# Editing a minibinder against a Marinobacter cAMP-binding domain

The target is a Marinobacter cAMP-binding domain of the kind found in CRP or the regulatory subunits of cAMP-dependent protein kinases.

Target: MNSRFRPPETSPTTDIALLNGLSRAFGISLNGKQDGPDACFLGDLARLFHPHQVDAETSLEKHDSPWTNVYLIESGVLRLFRESPTGKVAVHHFFSEGDLVWPVFGRSRTVRNTLCLTSSLPAKLWVADFSAFRAAIQNHGDGRWQKFALVLTEEIAELTSMREYRKQTMPATQRYQILLEEYPELVRRVPDNQLASWLGVVPATFSRLKTGHR

Starting binder: GRSREEILEAFASAFEEEREYLEDNKRDPDSEDNVLGLDRDQYQEAIDRFDNIKSDYRDELREALDR

The two are predicted to dock like this:
Amino acid sequence: MNSRFRPPETSPTTDIALLNGLSRAFGISLNGKQDGPDACFLGDLARLFHPHQVDAETSLEKHDSPWTNVYLIESGVLRLFRESPTGKVAVHHFFSEGDLVWPVFGRSRTVRNTLCLTSSLPAKLWVADFSAFRAAIQNHGDGRWQKFALVLTEEIAELTSMREYRKQTMPATQRYQILLEEYPELVRRVPDNQLASWLGVVPATFSRLKTGHR
Amino acid sequence: GRSREEILEAFASAFEEEREYLEDNKRDPDSEDNVLGLDRDQYQEAIDRFDNIKSDYRDELREALDR
Repeated sequence: MNSRFRPPETSPTTDIALLNGLSRAFGISLNGKQDGPDACFLGDLARLFHPHQVDAETSLEKHDSPWTNVYLIESGVLRLFRESPTGKVAVHHFFSEGDLVWPVFGRSRTVRNTLCLTSSLPAKLWVADFSAFRAAIQNHGDGRWQKFALVLTEEIAELTSMREYRKQTMPATQRYQILLEEYPELVRRVPDNQLASWLGVVPATFSRLKTGHR
Repeated sequence: GRSREEILEAFASAFEEEREYLEDNKRDPDSEDNVLGLDRDQYQEAIDRFDNIKSDYRDELREALDR
């Protein structure tokens, strides 16, 4: 099934959160313009998305299935994580309001695909079929899809490099301070055990970091 | 603790699945696994960008370990 949700399209009303998120994802500013190539492009993409609301800890993409959807977060937090063969969980990244979340590195690789996407908080999402999303971007031409995919590839490499560099060169206390500085809203909202996993420490260590005790 | 070599190997291992995906689909862009829909040259560009970022951080890691 390419999408879990297929509500009927009953209104020409454009959701502002969806359009703003798509505008940001593609680096487009309409500046009040309601027509032209960019407005047409964003409108075509927006029509692919349908609203979906989930409780916390709802599995959206599982490691043993192809990732078939793209998500835009109106509210809430999603986590991208990997589970080892021994059951250990490593959080790679959190996504929050305004983020566009899409298949990373072809999640259809069956035997080696261990990435999962799950809500960390109750979430209000806009969901589209990924193949339709890609095709719509490709149909507008001008290399938009290639540029988008390359930028996201770079962002994944950068996040992975930075996380691993910090893990190898910094004590947990310093990594925690950076977490507070860079992601204060996530630290306030997300359960501690998931933040601990993201930081690469066990829950007991994370608890000590929060209290400042050594 | 860990030796310089062990730390550098752990760093390299963190990228293995992501880089392997790019290489596999560069070799076979007609595969059903080519979800990104890129062609061979585009995958090579993605690999080059990925490797540049990894190399910059690896160089910083080496310098940090030598201090």

All structures and outcomes here are computed, and none has been tested experimentally.

## p.Glu20Asn + p.Tyr57Ile

The starting binder is the reference. Its Glu20, in helix 1, forms a salt bridge with target Arg112. Its Tyr57, in helix 2, hydrogen-bonds to target Glu158 and rests against Glu158, Ser161, Met162 and Tyr165. What happens when both are replaced?

Prediction: The design ranks worse and is dropped. Asn20 has no lasting partner, and Ile57 keeps only target Ser161 and Tyr165. Isoleucine's shorter reach and inability to hydrogen-bond may be responsible.

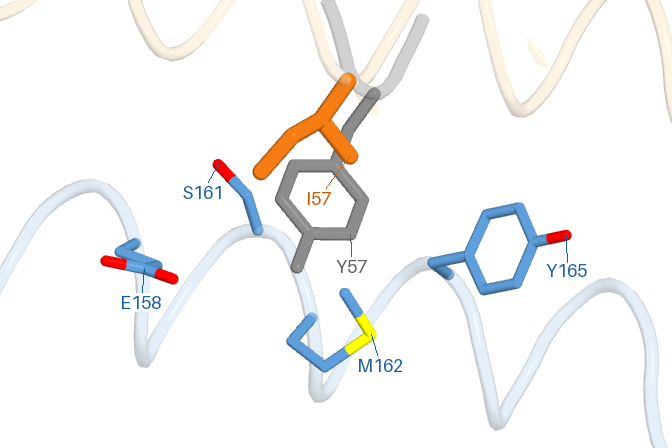
Position 57 in p.Tyr57Ile with target Glu158, Ser161, Met162 and Tyr165; the old side chain is gray, the new one orange and the target's residues blue. Dashes in these pictures mark polar contacts in a single prediction; the text follows the consensus of the predictions, so the two can differ.

## p.Leu22Lys + p.Ile53Tyr

Binder Leu22 touches target Phe105, while Ile53 lies against the target helix at Glu154, Ala157 and Glu158. How do a charge and a ring fare here?

Prediction: The pair is very harmful, and the reference stays. No reliable binding arrangement emerges. Lysine may suit a greasy contact poorly, or tyrosine may crowd the helix.

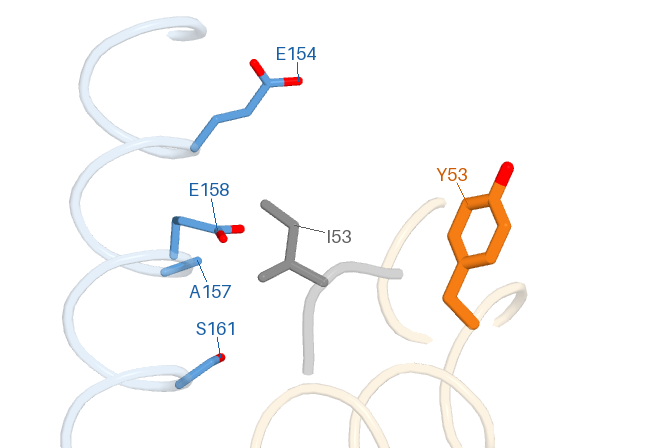
p.Ile53Tyr overlaid on the reference pose, with target Glu154, Ala157, Glu158 and Ser161.

## p.Tyr57Leu + p.Glu60Leu

Binder Tyr57 and Glu60 both contact target Tyr165. What do leucines do in their place?

Prediction: The modelled interaction gets much weaker, and both edits are discarded. The pose is uncertain, but leucine cannot supply tyrosine's hydrogen bond to target Glu158, a plausible cost.

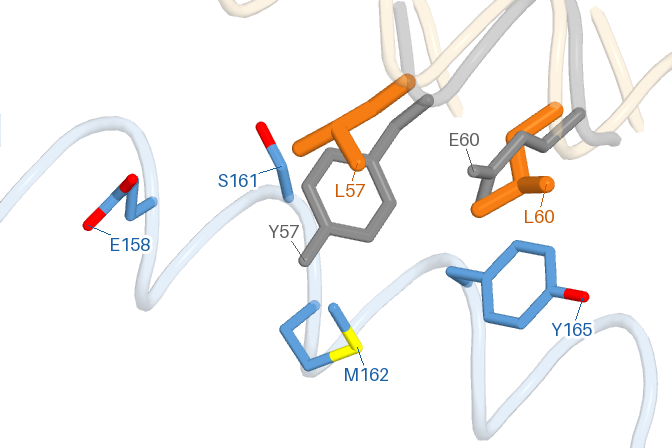
p.Tyr57Leu + p.Glu60Leu beside target Glu158, Ser161, Met162 and Tyr165.

## p.Phe11Leu + p.Glu32Tyr

Binder Phe11, in helix 1, covers target Ser161 and Glu164. Glu32, in the binder's loop, has no regular partner. What follows from removing one ring and adding another?

Prediction: This design ranks far below the reference and is set aside. The model cannot place it with confidence. Leucine may cover too little of the surface that phenylalanine fills.

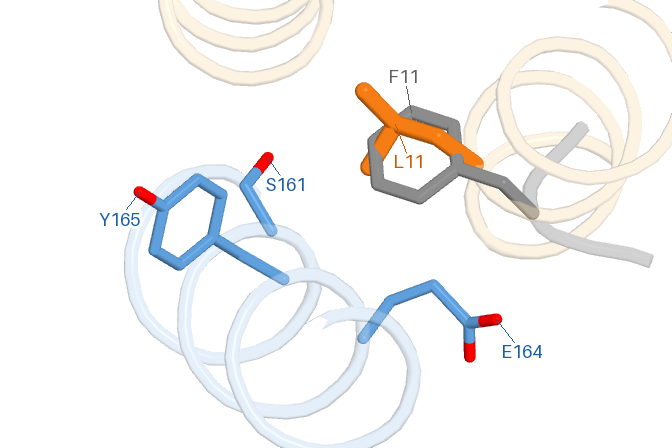
p.Phe11Leu near target Ser161, Glu164 and Tyr165.

## p.Phe15Gln + p.Ile53Val

Binder Phe15 sits against target Thr160 and Ser161, and Ile53 against Glu154, Ala157 and Glu158. What is the effect of an amide at one position and a smaller branch at the other?

Prediction: The modelled interaction gets much stronger, and this design becomes the reference. Gln15 keeps the packing and adds hydrogen bonds to target Thr160 and Ser161, while Val53 retains Ala157 and Glu158. Binder Arg2 loses its hydrogen bond to target Gln168. An amide probably suits these hydroxyl groups better than a phenyl ring does, though valine may share the credit.

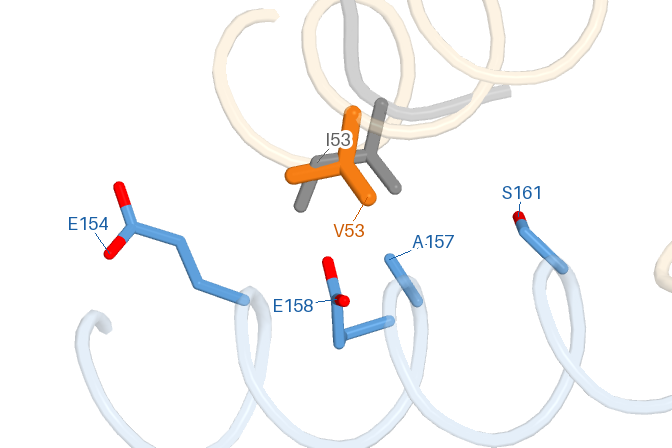
p.Ile53Val facing target Glu154, Ala157, Glu158 and Ser161.

## p.Tyr57Trp + p.Ala64Phe

Binder Tyr57 spans the target helix from Glu158 to Tyr165, and Ala64 touches target Thr169. How does extra bulk at both positions play out?

Prediction: It is very harmful, so neither edit is kept. There is no trustworthy pose. Crowding is possible, but this design alone cannot show which ring is responsible.

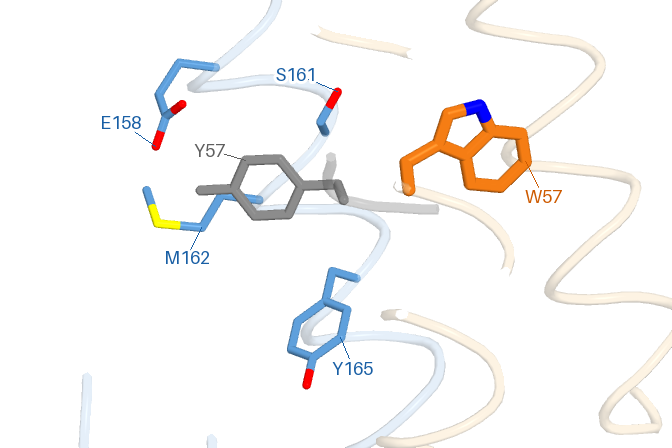
p.Tyr57Trp overlaid on the reference pose, with target Glu158, Ser161, Met162 and Tyr165.

## p.Glu18Thr + p.Val53Asn

In the reference, binder Glu18 leans on target Phe105 and Ile156, and Val53 on Ala157 and Glu158. How do short polar residues compare?

Prediction: They rank much worse and are dropped. The binder finds no dependable placement. Threonine may lack glutamate's reach, and asparagine may be too polar beside target Ala157.

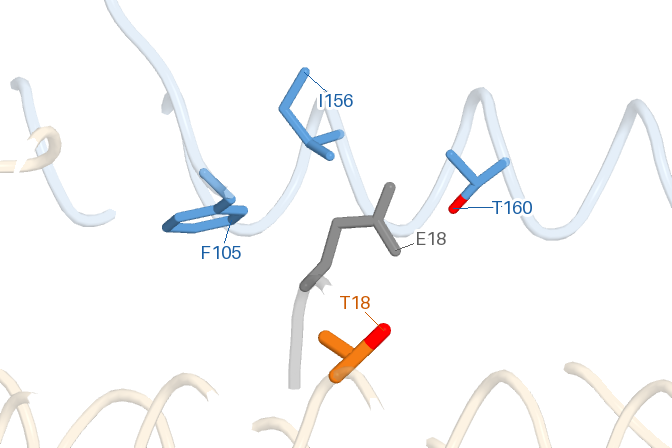
p.Glu18Thr overlaid on the reference pose, with target Phe105, Ile156 and Thr160.

## p.Gly37Gln + p.Tyr57Lys

Gly37, in the binder's loop, only grazes target Arg134, while Tyr57 hydrogen-bonds to target Glu158. What do long polar side chains bring?

Prediction: The modelled interaction weakens, and the reference holds. Gln37 gains hydrogen bonds to target Arg134 and Gln138, but Lys57 touches only Ser161 and Tyr165. Despite its positive charge, it forms no salt bridge with Glu158. Losing the ring seems to outweigh the loop's gains.

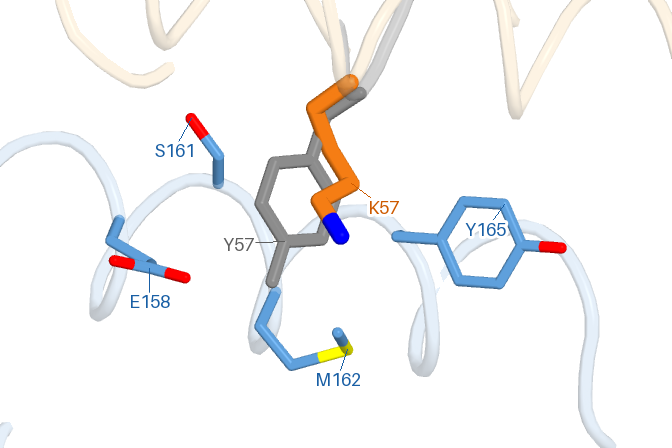
p.Tyr57Lys with target Glu158, Ser161, Met162 and Tyr165.

## p.Glu17Asp + p.Leu36Val

Binder Glu17 forms a salt bridge with target Arg82, and the backbone of loop residue Leu36 hydrogen-bonds to target Trp145. What does shortening both side chains do?

Prediction: The design ranks far worse and is discarded. Asp17 loses the bridge, whereas Val36 keeps the backbone bond and touches target Val104. The binder shifts, and its Gln15 loses the hydrogen bond to target Thr160 and the packing against Ser161. A changed fit in the loop may be disturbing helix 1.

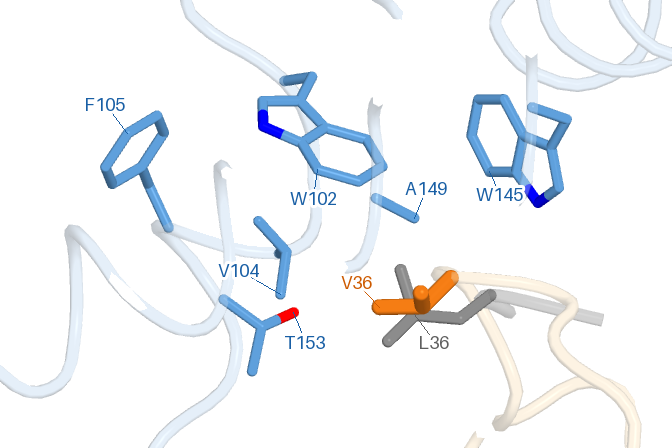
p.Leu36Val among target Trp102, Val104, Phe105, Trp145, Ala149 and Thr153.

## p.Glu17Ser + p.Glu20Asp

Binder Glu17 and Glu20 form salt bridges with target Arg82 and Arg112, respectively. How do shorter replacements rank?

Prediction: The edits are harmless, leaving the ranking about level, and the reference is unchanged. Ser17 merely brushes target Arg82 and Gly106, and Asp20 has no stable partner. Both bridges therefore seem dispensable, which casts suspicion on the accompanying edits in earlier designs, p.Tyr57Ile and p.Leu36Val.

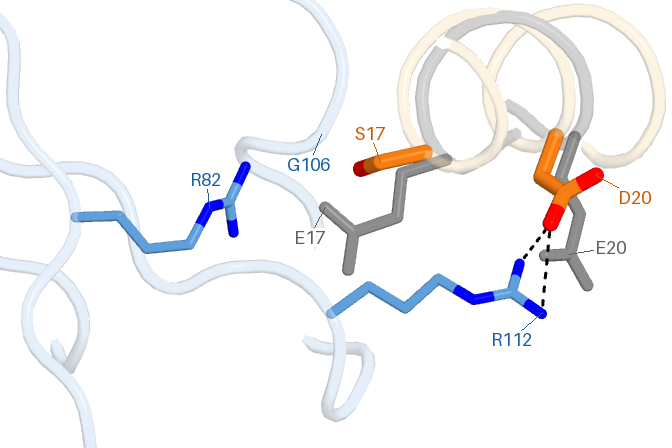
p.Glu17Ser + p.Glu20Asp near target Arg82, Gly106 and Arg112.

## p.Gln42Ser + p.Tyr57His

In helix 2, binder Gln42 rests on target Gln146, and Tyr57 reaches from target Glu158 to Tyr165. What comes of a smaller polar group and a smaller ring?

Prediction: The modelled interaction is far weaker, and the edits are dropped. Ser42 scarcely reaches the target. His57 keeps target Ser161 and Met162 but loses Glu158 and Tyr165, suggesting that its ring is too small for the patch.

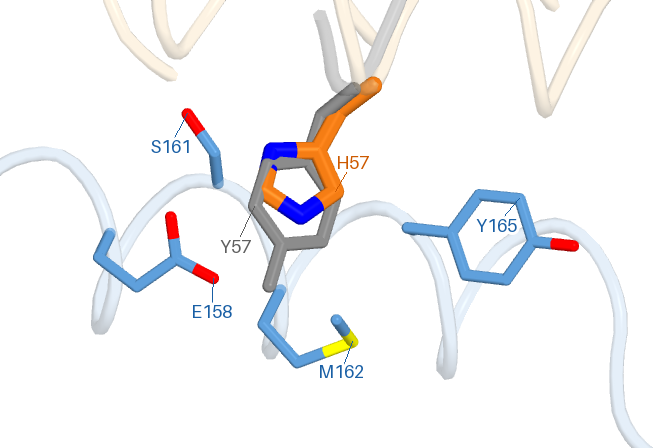
p.Tyr57His with target Glu158, Ser161, Met162 and Tyr165.

## p.Phe11Leu + p.Leu61Arg

Binder Phe11 lies on target Ser161 and Glu164, and Leu61 on target Tyr165. How does trimming the first and adding a charge to the second turn out?

Prediction: The combination is very harmful and is not kept. Arg61 adds a hydrogen bond to target Gln168, but Leu11 trades Ser161 for Arg163. Nearby, binder Ile7 and Ala14 lose their usual partners, while binder Glu6 pairs with target Lys88. Both designs with Leu11 fare badly, so the phenyl ring may help seat helix 1.

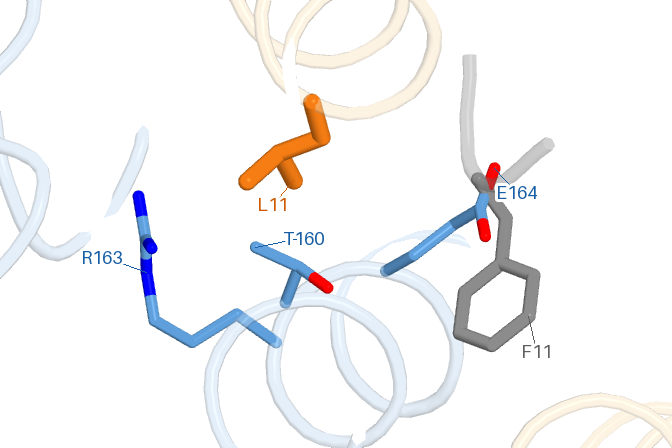
p.Phe11Leu with target Thr160, Arg163 and Glu164, the reference binder overlaid on this design's pose.

## p.Leu22Trp + p.Tyr57Asn

Binder Leu22 meets target Phe105, and Tyr57 supplies the hydrogen bond to target Glu158. What if the first grows and the second shrinks?

Prediction: The ranking falls steeply, and the reference remains. No convincing complex forms. Asparagine can donate hydrogen bonds but probably lacks the reach and surface needed here, and tryptophan may also be awkward at position 22.

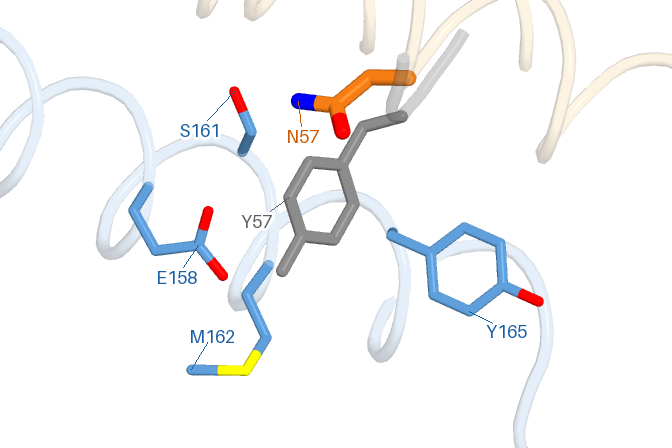
p.Tyr57Asn overlaid on the reference pose, with target Glu158, Ser161, Met162 and Tyr165.

## p.Lys54Val + p.Tyr57Trp

Binder Lys54 only skims target Ser161, one helical turn from where Tyr57 contacts target Glu158, Ser161, Met162 and Tyr165. How do valine and tryptophan perform together?

Prediction: The pair is helpful, and this design becomes the reference. Trp57 preserves all of tyrosine's contacts, including the hydrogen bond to target Glu158, while Val54 lightly touches Ala157 and Ser161. Binder Arg2 regains target Gln168, and binder Glu20 loses its salt bridge.

The broad indole ring, with its NH donor, plausibly fits this patch well. The earlier result with Trp57 may thus reflect p.Ala64Phe, although tryptophan could also need Val54 beside it.

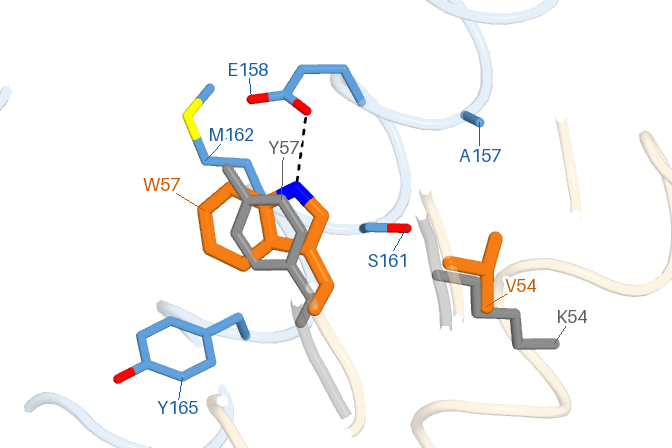
p.Lys54Val + p.Tyr57Trp against target Ala157, Glu158, Ser161, Met162 and Tyr165.

## p.Ile7Tyr + p.Arg49Tyr

Binder Ile7 touches target Gln168. Binder Arg49 lies across target Leu150 and forms a salt bridge with Glu154. What does tyrosine do at both positions?

Prediction: The modelled interaction gets much weaker, and the edits are discarded. Tyr7 still touches target Gln168. Tyr49 stays against Glu154 but loses both the salt bridge and Leu150, which is the likelier cost.

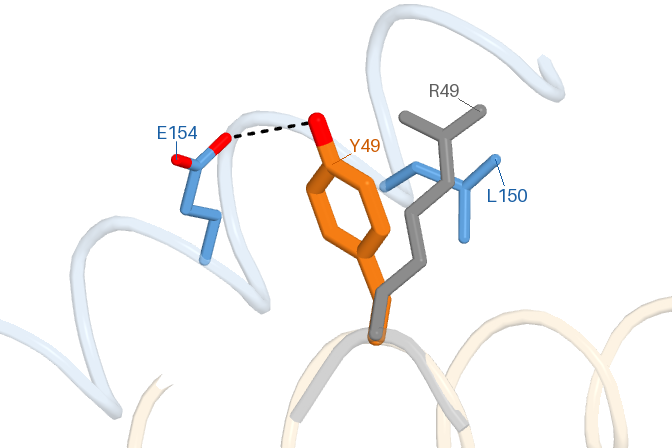
p.Arg49Tyr beside target Leu150 and Glu154.

## What this target wants from a binder

The best design carries p.Phe15Gln + p.Ile53Val + p.Lys54Val + p.Tyr57Trp. It ranks far above the start, and its interface is predicted with confidence.

Final binder: GRSREEILEAFASAQEEEREYLEDNKRDPDSEDNVLGLDRDQYQEAIDRFDNVVSDWRDELREALDR

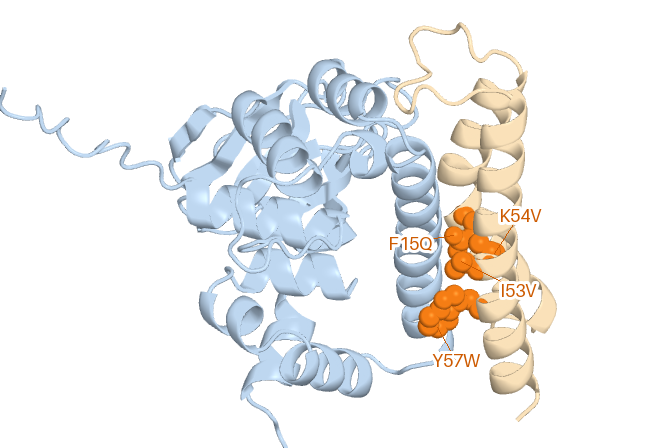
The whole final complex, with the target pale blue, the binder pale orange and side chains that differ from the start as orange spheres.

Because the edits come in pairs, preferences at single positions are inferences. The predictions favor a close fit along the target helix from Leu150 to Tyr165. Binder position 57 does best with a large aromatic residue, tryptophan or tyrosine, that can hydrogen-bond to target Glu158. Position 53 suits a compact hydrophobic residue near target Ala157, and position 15 an amide facing target Ser161. Arg49 is worth keeping opposite target Glu154, as is Phe11 over target Ser161 and Glu164. Binder Val35 and Leu36 hold the loop through backbone hydrogen bonds to target Arg134 and Trp145.

The predictions disfavor smaller or nonaromatic residues at binder position 57, tyrosine or asparagine at 53, and probably bulk at 64. Replacing binder Glu18, Leu22 or Leu36 also looks risky, whereas the salt bridges from Glu17 and Glu20 appear optional.